# Nanobody design review: trafficking protein particle complex subunit 6A

The target was trafficking protein particle complex subunit 6A from placental mammals, part of the TRAPP vesicle-trafficking complex.

Target sequence: MADAVLFEFLHTEMVAELWAPNPDPGPGGPKMSLSVLEGMGFRVGQALGERLPRETLSFREELDVLKFLCKDLWVAVFQKQMDGLRTNHQGTYVLQDNSFPLLVPMASGLQYVEEAPKFLAFTCGLLCGTLHTLGFQSLVTASVTALPACRFQVVILKS

The binder was a nanobody (VHH) of 124 residues.

Starting sequence: QVQLVESGGGLVQPGGSLRLSCAASGFSLIYVIVGWFRQDPGKEREFVAALGSLAGNAAYADSVKGRFTISRDNAKNTLYLQMNNPKPEDTAVYYCARFGDDGNVYSASGYDYWGQGTQVTVSS

Computed backbone of the complex, before any changes:
Amino acid sequence: MADAVLFEFLHTEMVAELWAPNPDPGPGGPKMSLSVLEGMGFRVGQALGERLPRETLSFREELDVLKFLCKDLWVAVFQKQMDGLRTNHQGTYVLQDNSFPLLVPMASGLQYVEEAPKFLAFTCGLLCGTLHTLGFQSLVTASVTALPACRFQVVILKS
Amino acid sequence: QVQLVESGGGLVQPGGSLRLSCAASGFSLIYVIVGWFRQDPGKEREFVAALGSLAGNAAYADSVKGRFTISRDNAKNTLYLQMNNPKPEDTAVYYCARFGDDGNVYSASGYDYWGQGTQVTVSS
């Protein structure tokens, strides 16, 4: 409970750094970027993948891992489950959240739709890092069609 | 309208380097998986690399792993393929492509939009 509120505030402040003016960017450019947010998410996802209980789950199949993301990971981080999971059975998965908590406070008008990737970068990293700890390499992308709904496309790579 | 335009091809010596570019318009690279394919005359298009948009992970064909690097510049909406230590076998027309929603990432049939291609020739 309290941890979810703290995470939402921390995440909001991290995204705000993407918008903060940087009047004197150093040789590496802005201090905060989408790739830095993704990297932070990746490292947190690695840690969560090690710590979260895998109670009755056996990760014998790829789909079992994606179900763990939609249920156990999402409950641990966002206090809800994903609303949908679909697959082409060729390593591509689409995860749907119709009211994504990190997008709900920022939902207002069309201008936030253009900025929505900033709010999804950490979470894409989180998914990828959790998968990595569970033994899977992946490509992840995300999109917003209507706030606060979002969709994550996850491609599990061959080893 | 969706467009992908490759550039940066040319002649390169074995052991040298070359960077290919793919300028995207009509969509944002940050929302989709994108990749590079290559084609020899008379053969089917061969997977080279693919990049996730927000997570930063990449997939590579075994034949190029460790030598080629896929990357992007979000501000320019441009995809790159850095080709280090190219070999004569890397000679081909290189295409960038946008991955579809439910395709196979390793197969050309999984991609719904293609550029016109850029020729890379590695001298023997």

The target's site combined helices bearing Leu34, Glu38, Pro117 and Cys124 with strands that included Arg86, Thr92, Leu139, Thr141, Arg151, Gln153 and Val155. Numbering is sequential along each chain, rather than by an antibody scheme, and all substitutions were in the binder. Nothing here was measured: the structures were computed, and each change in binding reflects a model's assessment of the predicted interface.

## Round 1: Y31T and A58T

Tyr31 in CDR1 lay against the target's Pro117 and Ser143, with a backbone hydrogen bond to Thr141. Ala58 in CDR2 grazed target Leu139 and Leu157. Predicted binding was about the same, and the starting design remained the running best. Thr31 kept the Pro117 and Thr141 contacts but lost Ser143, while Thr58 stayed peripheral. The aromatic ring appeared dispensable.

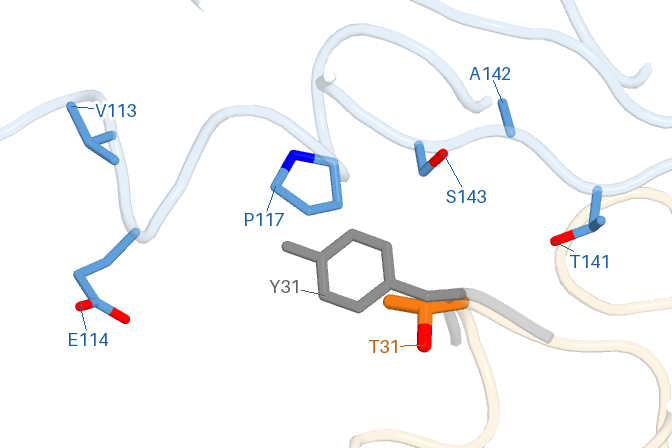
Y31T, with the old side chain gray, the new one orange, and target residues including Pro117, Thr141 and Ser143 blue. In every panel, a dashed line is a polar contact in that particular model; only those that persist from model to model count as bonds in the text.

## Round 2: I30K and G103P

Ile30 in CDR1 rested on the target's Pro117, and the backbone of Gly103 in CDR3 hydrogen-bonded to target Asn88 and Thr92. The variant was predicted to bind far worse and was dropped. Lys30 lay against target Leu34 instead, while Pro103 kept the bonds and added packing. Elsewhere, binder Ile33 lost target Val155, and binder Ala55 lost target Cys128. A charge beside nonpolar residues or a stiffened CDR3 could have been responsible.

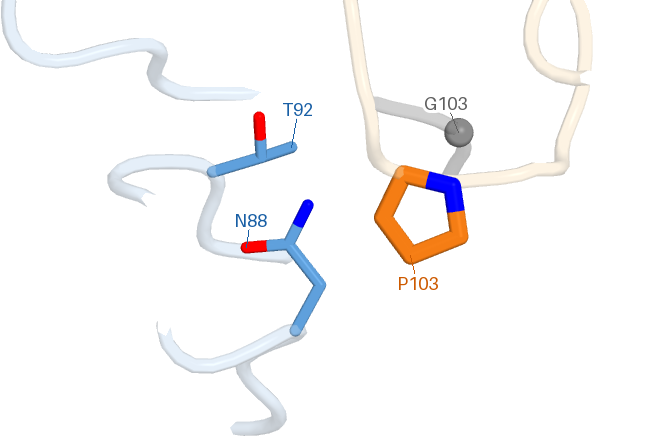
G103P near target Asn88 and Thr92, with the old binder laid onto the new pose.

## Round 3: I30V and A59L

Ile30 touched the target's Pro117, and Ala59 in CDR2 touched target Leu157. Predicted binding fell sharply, so neither substitution was kept. Val30 met target Leu34 instead, and Leu59 still contacted Leu157. Binder Ala55 lost target Cys128, and binder Tyr106 lost its hydrogen bond to target Lys158, suggesting that the size changes disturbed the wider fit.

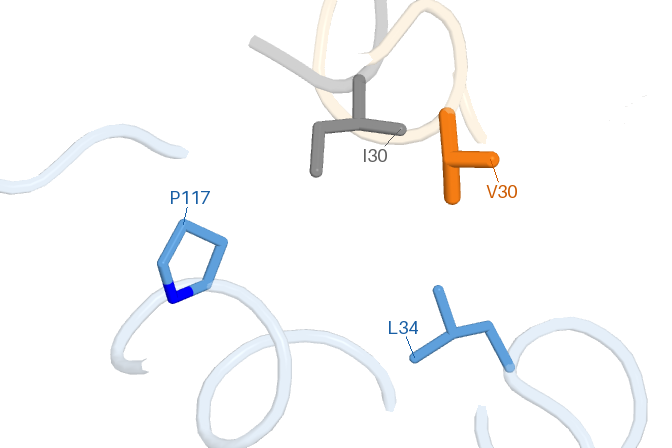
I30V with target Leu34 and Pro117.

## Round 4: I33V and Y106A

Ile33 in CDR1 covered the target's Leu139, Thr141 and Val155. Tyr106 in CDR3 leaned on target Lys158 and hydrogen-bonded to its backbone. This pair was predicted to bind far worse and was discarded. The model could not place the binder reliably, so no new contacts could be read. Both substitutions removed nonpolar surface, and either might have cost an anchor.

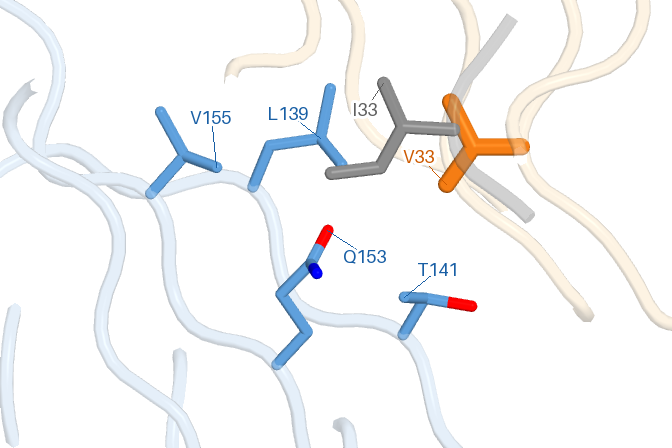
I33V with target Leu139, Thr141, Gln153 and Val155.

## Round 5: Y31L and F99T

Tyr31 contacted the target's Pro117, Thr141 and Ser143, while Phe99 in CDR3 lay against target Gln153. The prediction was for worse binding, leaving the running best in place. Leu31 retained only Pro117, and Thr99 scarcely reached Gln153. Binder Asp102 gained a salt bridge to target Arg86, but binder Gly100 and Gly103 lost backbone bonds to target Gln153 and Asn88. Those losses, with the bond to Thr141, may have outweighed the gain.

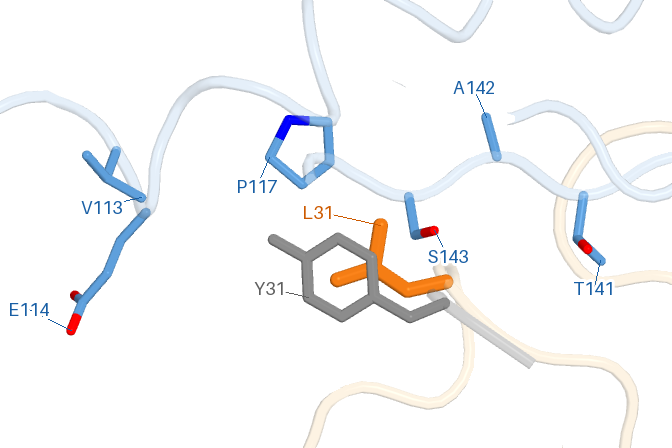
Y31L with target residues including Pro117, Thr141 and Ser143.

## Round 6: S28P and Y31T

Ser28 in CDR1 had no consistent contact with the target, and Tyr31 met its Pro117, Thr141 and Ser143. The variant was predicted to bind better and became the running best, carrying both substitutions forward. Pro28 also stayed clear of the target, and Thr31 behaved as in round 1, so the contacts did not explain the gain. Proline may have preorganized CDR1 by restricting its backbone, though it was never tested alone.

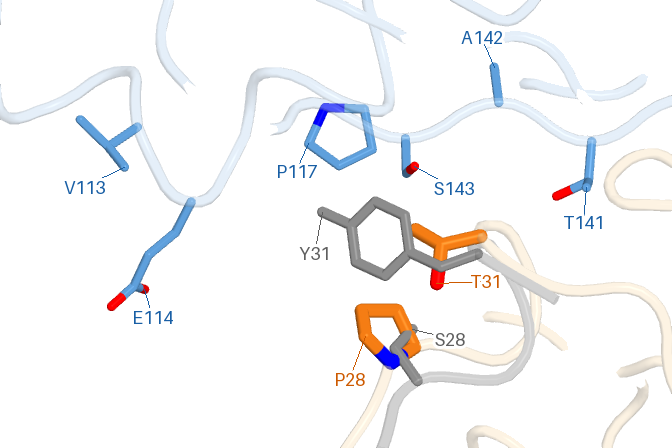
Y31T and S28P with target residues including Pro117, Thr141 and Ser143.

## Round 7: L54I and N57S

In CDR2, Leu54 sat against the target's helical Glu38, Ala121 and Cys124, while Asn57 brushed target Cys128, Ser138 and Leu139. Modelled binding was worse, and the pair was set aside. Ile54 only skimmed Glu38, and Ser57 hydrogen-bonded to the Ser138 backbone. Isoleucine branches close to the backbone and may have fitted awkwardly against the helices, although the serine could also have contributed.

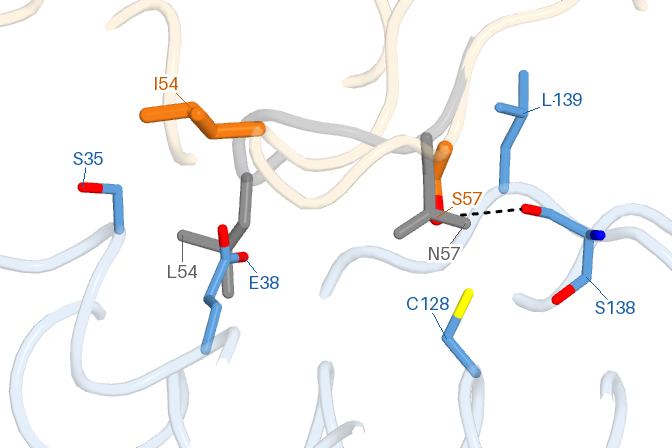
L54I and N57S near target Glu38, Cys128, Ser138 and Leu139, with the old binder laid onto the new pose.

## Round 8: L51Q and G52S

Leu51 in CDR2 made no lasting target contact, and Gly52 lightly touched target Leu139 and Val140. Predicted binding hardly moved, and the running best stood. Gln51 grazed Leu139, while Ser52 packed against it and hydrogen-bonded to the Val140 backbone. Binder Ser53, however, lost its own bonds to Val140 and its contact with target Thr141. One serine seemed simply to take over from another.

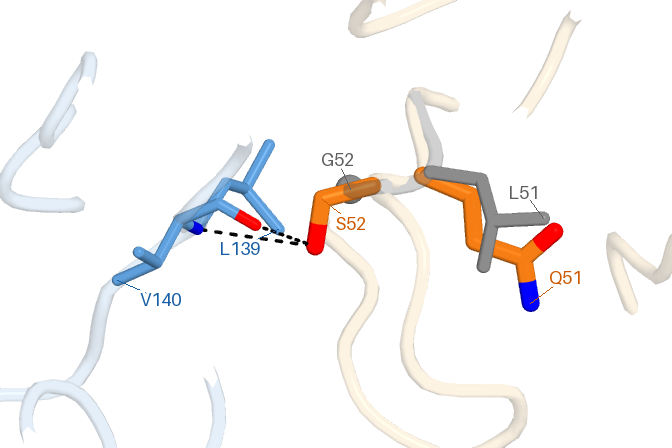
G52S and L51Q with target Leu139 and Val140.

## Round 9: G100A and D101N

Gly100 and Asp101 in CDR3 both made backbone hydrogen bonds to the target's Gln153, and Asp101 formed a salt bridge with target Arg151. Far worse binding was predicted, and both substitutions were rejected. Ala100 lost its bond, while neutral Asn101 kept the backbone bond but lost the salt bridge. The missing charge was a plausible cause, as was the loss of glycine's conformational freedom.

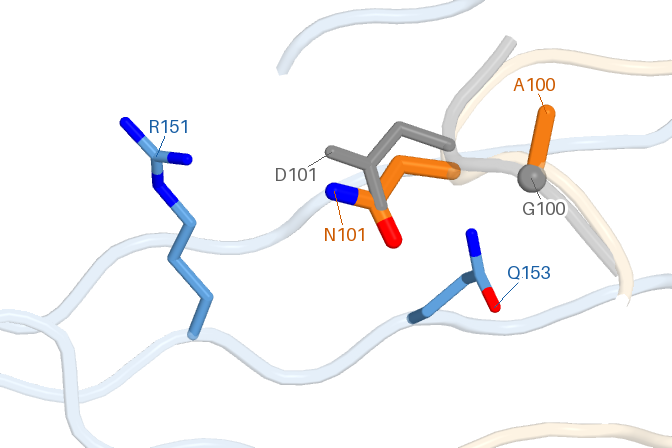
D101N and G100A with target Arg151 and Gln153.

## Round 10: T31S and L54A

Thr31 touched the target's Pro117 and bonded through its backbone to Thr141, while Leu54 contacted target Glu38, Ala121 and Cys124. The variant was predicted to bind about as well as the running best, which it did not replace. Ser31 and Ala54 made only glancing contacts, around target Thr141 and Glu38 respectively. This tolerance suggested that lost packing at 54 was not enough to explain round 7.

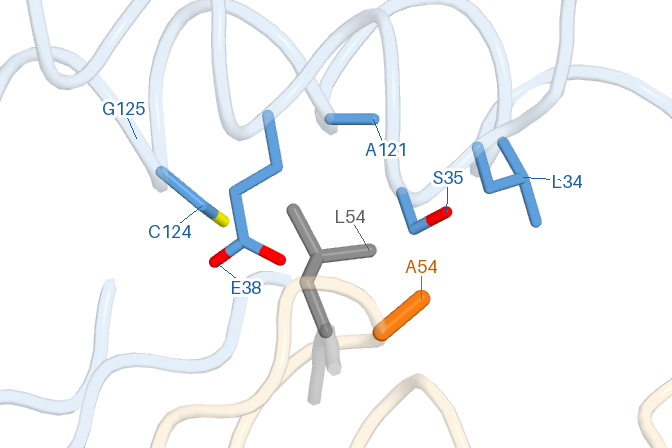
L54A with target residues including Glu38, Ala121 and Cys124.

## Round 11: I30L and T31I

Ile30 now only brushed the target's Leu34 and Thr141, and Thr31 held its contacts with target Pro117 and Thr141. The pair was predicted to bind worse and went no further. Leu30 packed against Leu34 and gained a backbone bond to Thr141, while Ile31 preserved the threonine's contacts. The contacts offered no explanation for the decline.

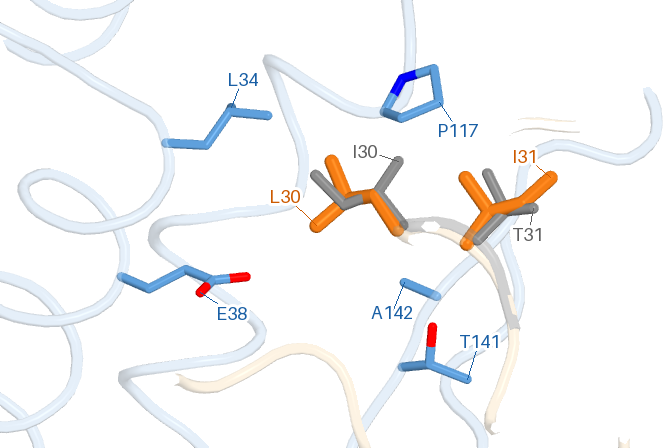
T31I and I30L with target residues including Leu34, Pro117 and Thr141.

## Round 12: F99L and D101E

Phe99 rested on the target's Gln153 and Val155, while Asp101 paired with target Arg151 and made a backbone bond to Gln153. Predicted binding improved, and both substitutions entered the running best. Glu101 kept that bond, formed salt bridges with target Arg86 as well as Arg151, and packed against target Val94 and Arg151. Leu99 made only light contact, but binder Ile33 now reached Gln153. Glutamate's extra methylene probably let the charge serve both arginines, though the smaller residue at 99 may also have helped.

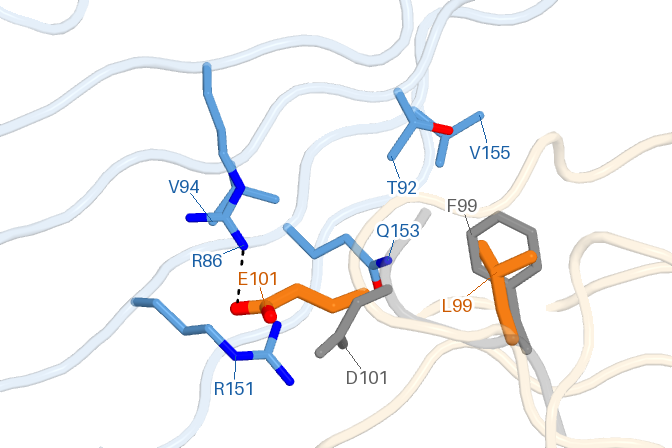
D101E and F99L with target residues including Arg86, Val94, Arg151 and Gln153.

## Round 13: L54P and L99T

Leu54 lay against the target's Glu38, Cys124 and Gly125, and Leu99 skimmed target Gln153 and Val155. The model predicted worse binding, so both leucines stayed. Pro54 retained only Glu38, and Thr99 grazed only Gln153. Binder Ser53 lost a bond to target Val140 and its packing on Thr141. Since alanine had been tolerated at 54, proline may have distorted CDR2, but Thr99 had also appeared in round 5's decline.

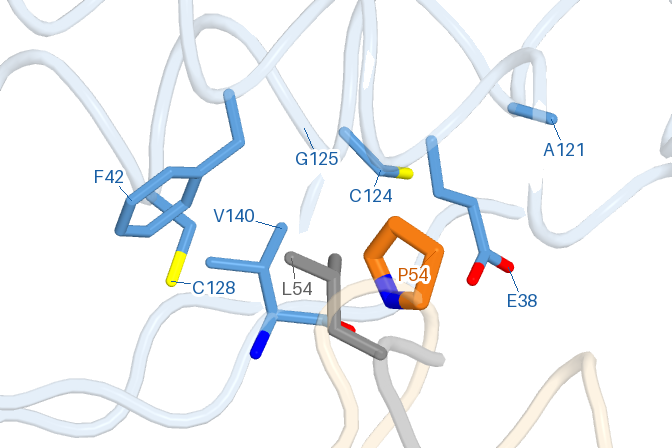
L54P with target residues including Glu38, Cys124, Gly125 and Val140.

## Round 14: P28M and G52F

Pro28 stood clear of the target, while Gly52 sat just within reach of its Leu139 and Val140. The variant was predicted to bind far worse and was not retained. The pose shifted, with Met28 meeting target Glu114 and Phe52 covering target Leu139 and Val155, both of which binder Ile33 lost. The ring seemingly displaced Ile33 from a space that had room for serine, and removing the proline may have added to the cost.

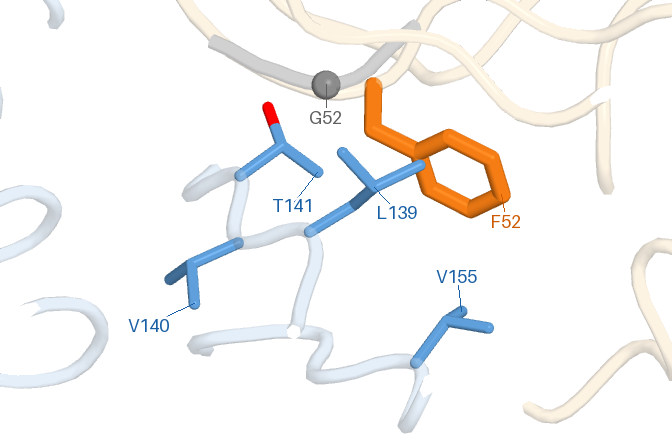
G52F with target Leu139, Val140, Thr141 and Val155.

## Round 15: I33L and L99I

Ile33 spanned the target's Leu139, Thr141, Gln153 and Val155, and Leu99 lightly touched the last two. Swapping these isomers made predicted binding worse, and the running best was kept. Leu33 lost Thr141 and Gln153, Ile99 lost Val155, and binder Leu54 lost target Cys124. With the chemistry so similar, side-chain shape was the likely issue.

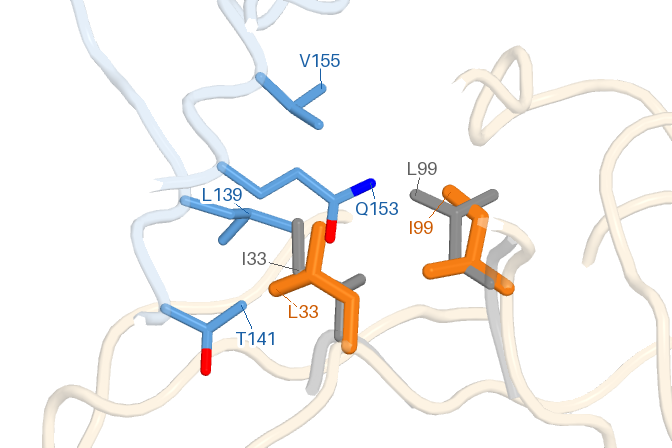
I33L and L99I with target Leu139, Thr141, Gln153 and Val155.

## Round 16: I33W and N104S

Ile33 occupied the same patch around the target's Leu139 and Val155, and Asn104 in CDR3 rested on target Gln90. Predicted binding was far worse, and neither substitution was adopted. No dependable binding pose emerged. Tryptophan was probably too bulky for this patch, although the serine's role could not be separated.

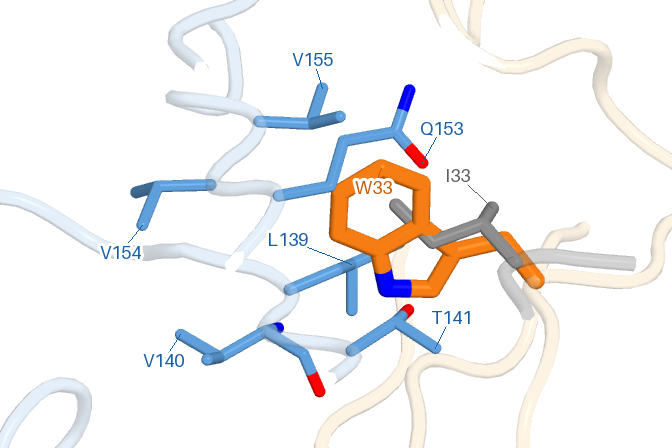
I33W with target residues including Leu139, Thr141, Gln153 and Val155.

## Round 17: N104T and V105P

In CDR3, Asn104 contacted the target's Gln90 and Val105 contacted target Val155. Binding was predicted to be essentially unchanged, and the running best remained. Thr104 brushed target Asn88, Gln90 and Thr92, while Pro105 still packed against Val155. Proline's compact nonpolar ring apparently did the valine's job.

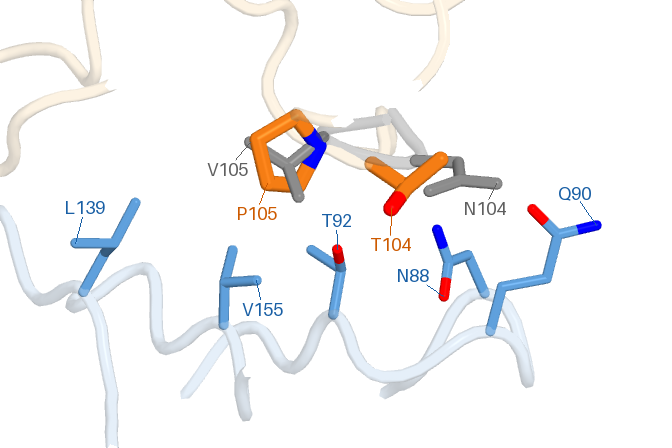
V105P and N104T with target residues including Gln90, Thr92 and Val155.

## The final design

The overall best came from round 12 and carried S28P, Y31T, F99L and D101E. It was predicted to bind far better than the start, with a confidently modelled interface.

Final sequence: QVQLVESGGGLVQPGGSLRLSCAASGFPLITVIVGWFRQDPGKEREFVAALGSLAGNAAYADSVKGRFTISRDNAKNTLYLQMNNPKPEDTAVYYCARLGEDGNVYSASGYDYWGQGTQVTVSS

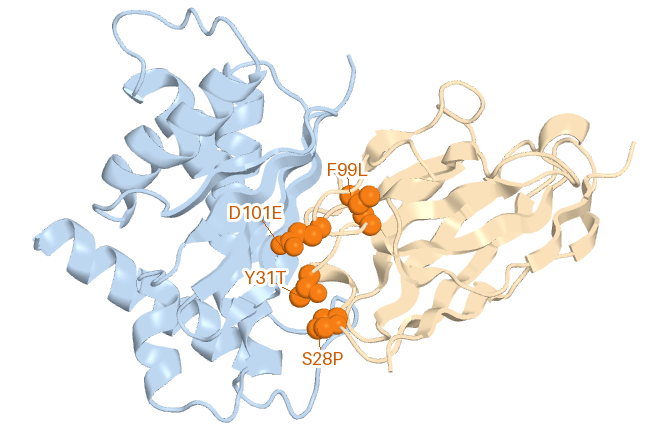
The final complex, with the target pale blue, the binder pale orange, and side chains that differ from the start as orange spheres.

## What this target wants from a binder

Substitutions were always paired, so preferences at single positions remain inferences. The predictions favored an acidic residue at binder position 101, preferably glutamate, between the target's Arg86 and Arg151, with binder Asp102 also meeting Arg86. They favored keeping binder Gly100 and Gly103, whose backbones bonded to target Gln153 and Thr92.

On the target's Leu139 and Val155 patch, the predictions favored isoleucine at binder position 33, since smaller, larger and isomeric replacements all accompanied declines. Nearby, glycine or serine suited binder position 52, and valine or proline suited 105. The best design also kept binder Ser53 bonded to target Val140 and binder Tyr106 against target Lys158.

Elsewhere in the binder, the favored combination was Pro28, Ile30, a small hydroxyl-bearing residue at 31, leucine or alanine at 54, and Leu99. The predictions argued against neutralizing 101, placing bulky rings at 33 or 52, using threonine or isoleucine at 99, and putting isoleucine or proline at 54 or proline at 103.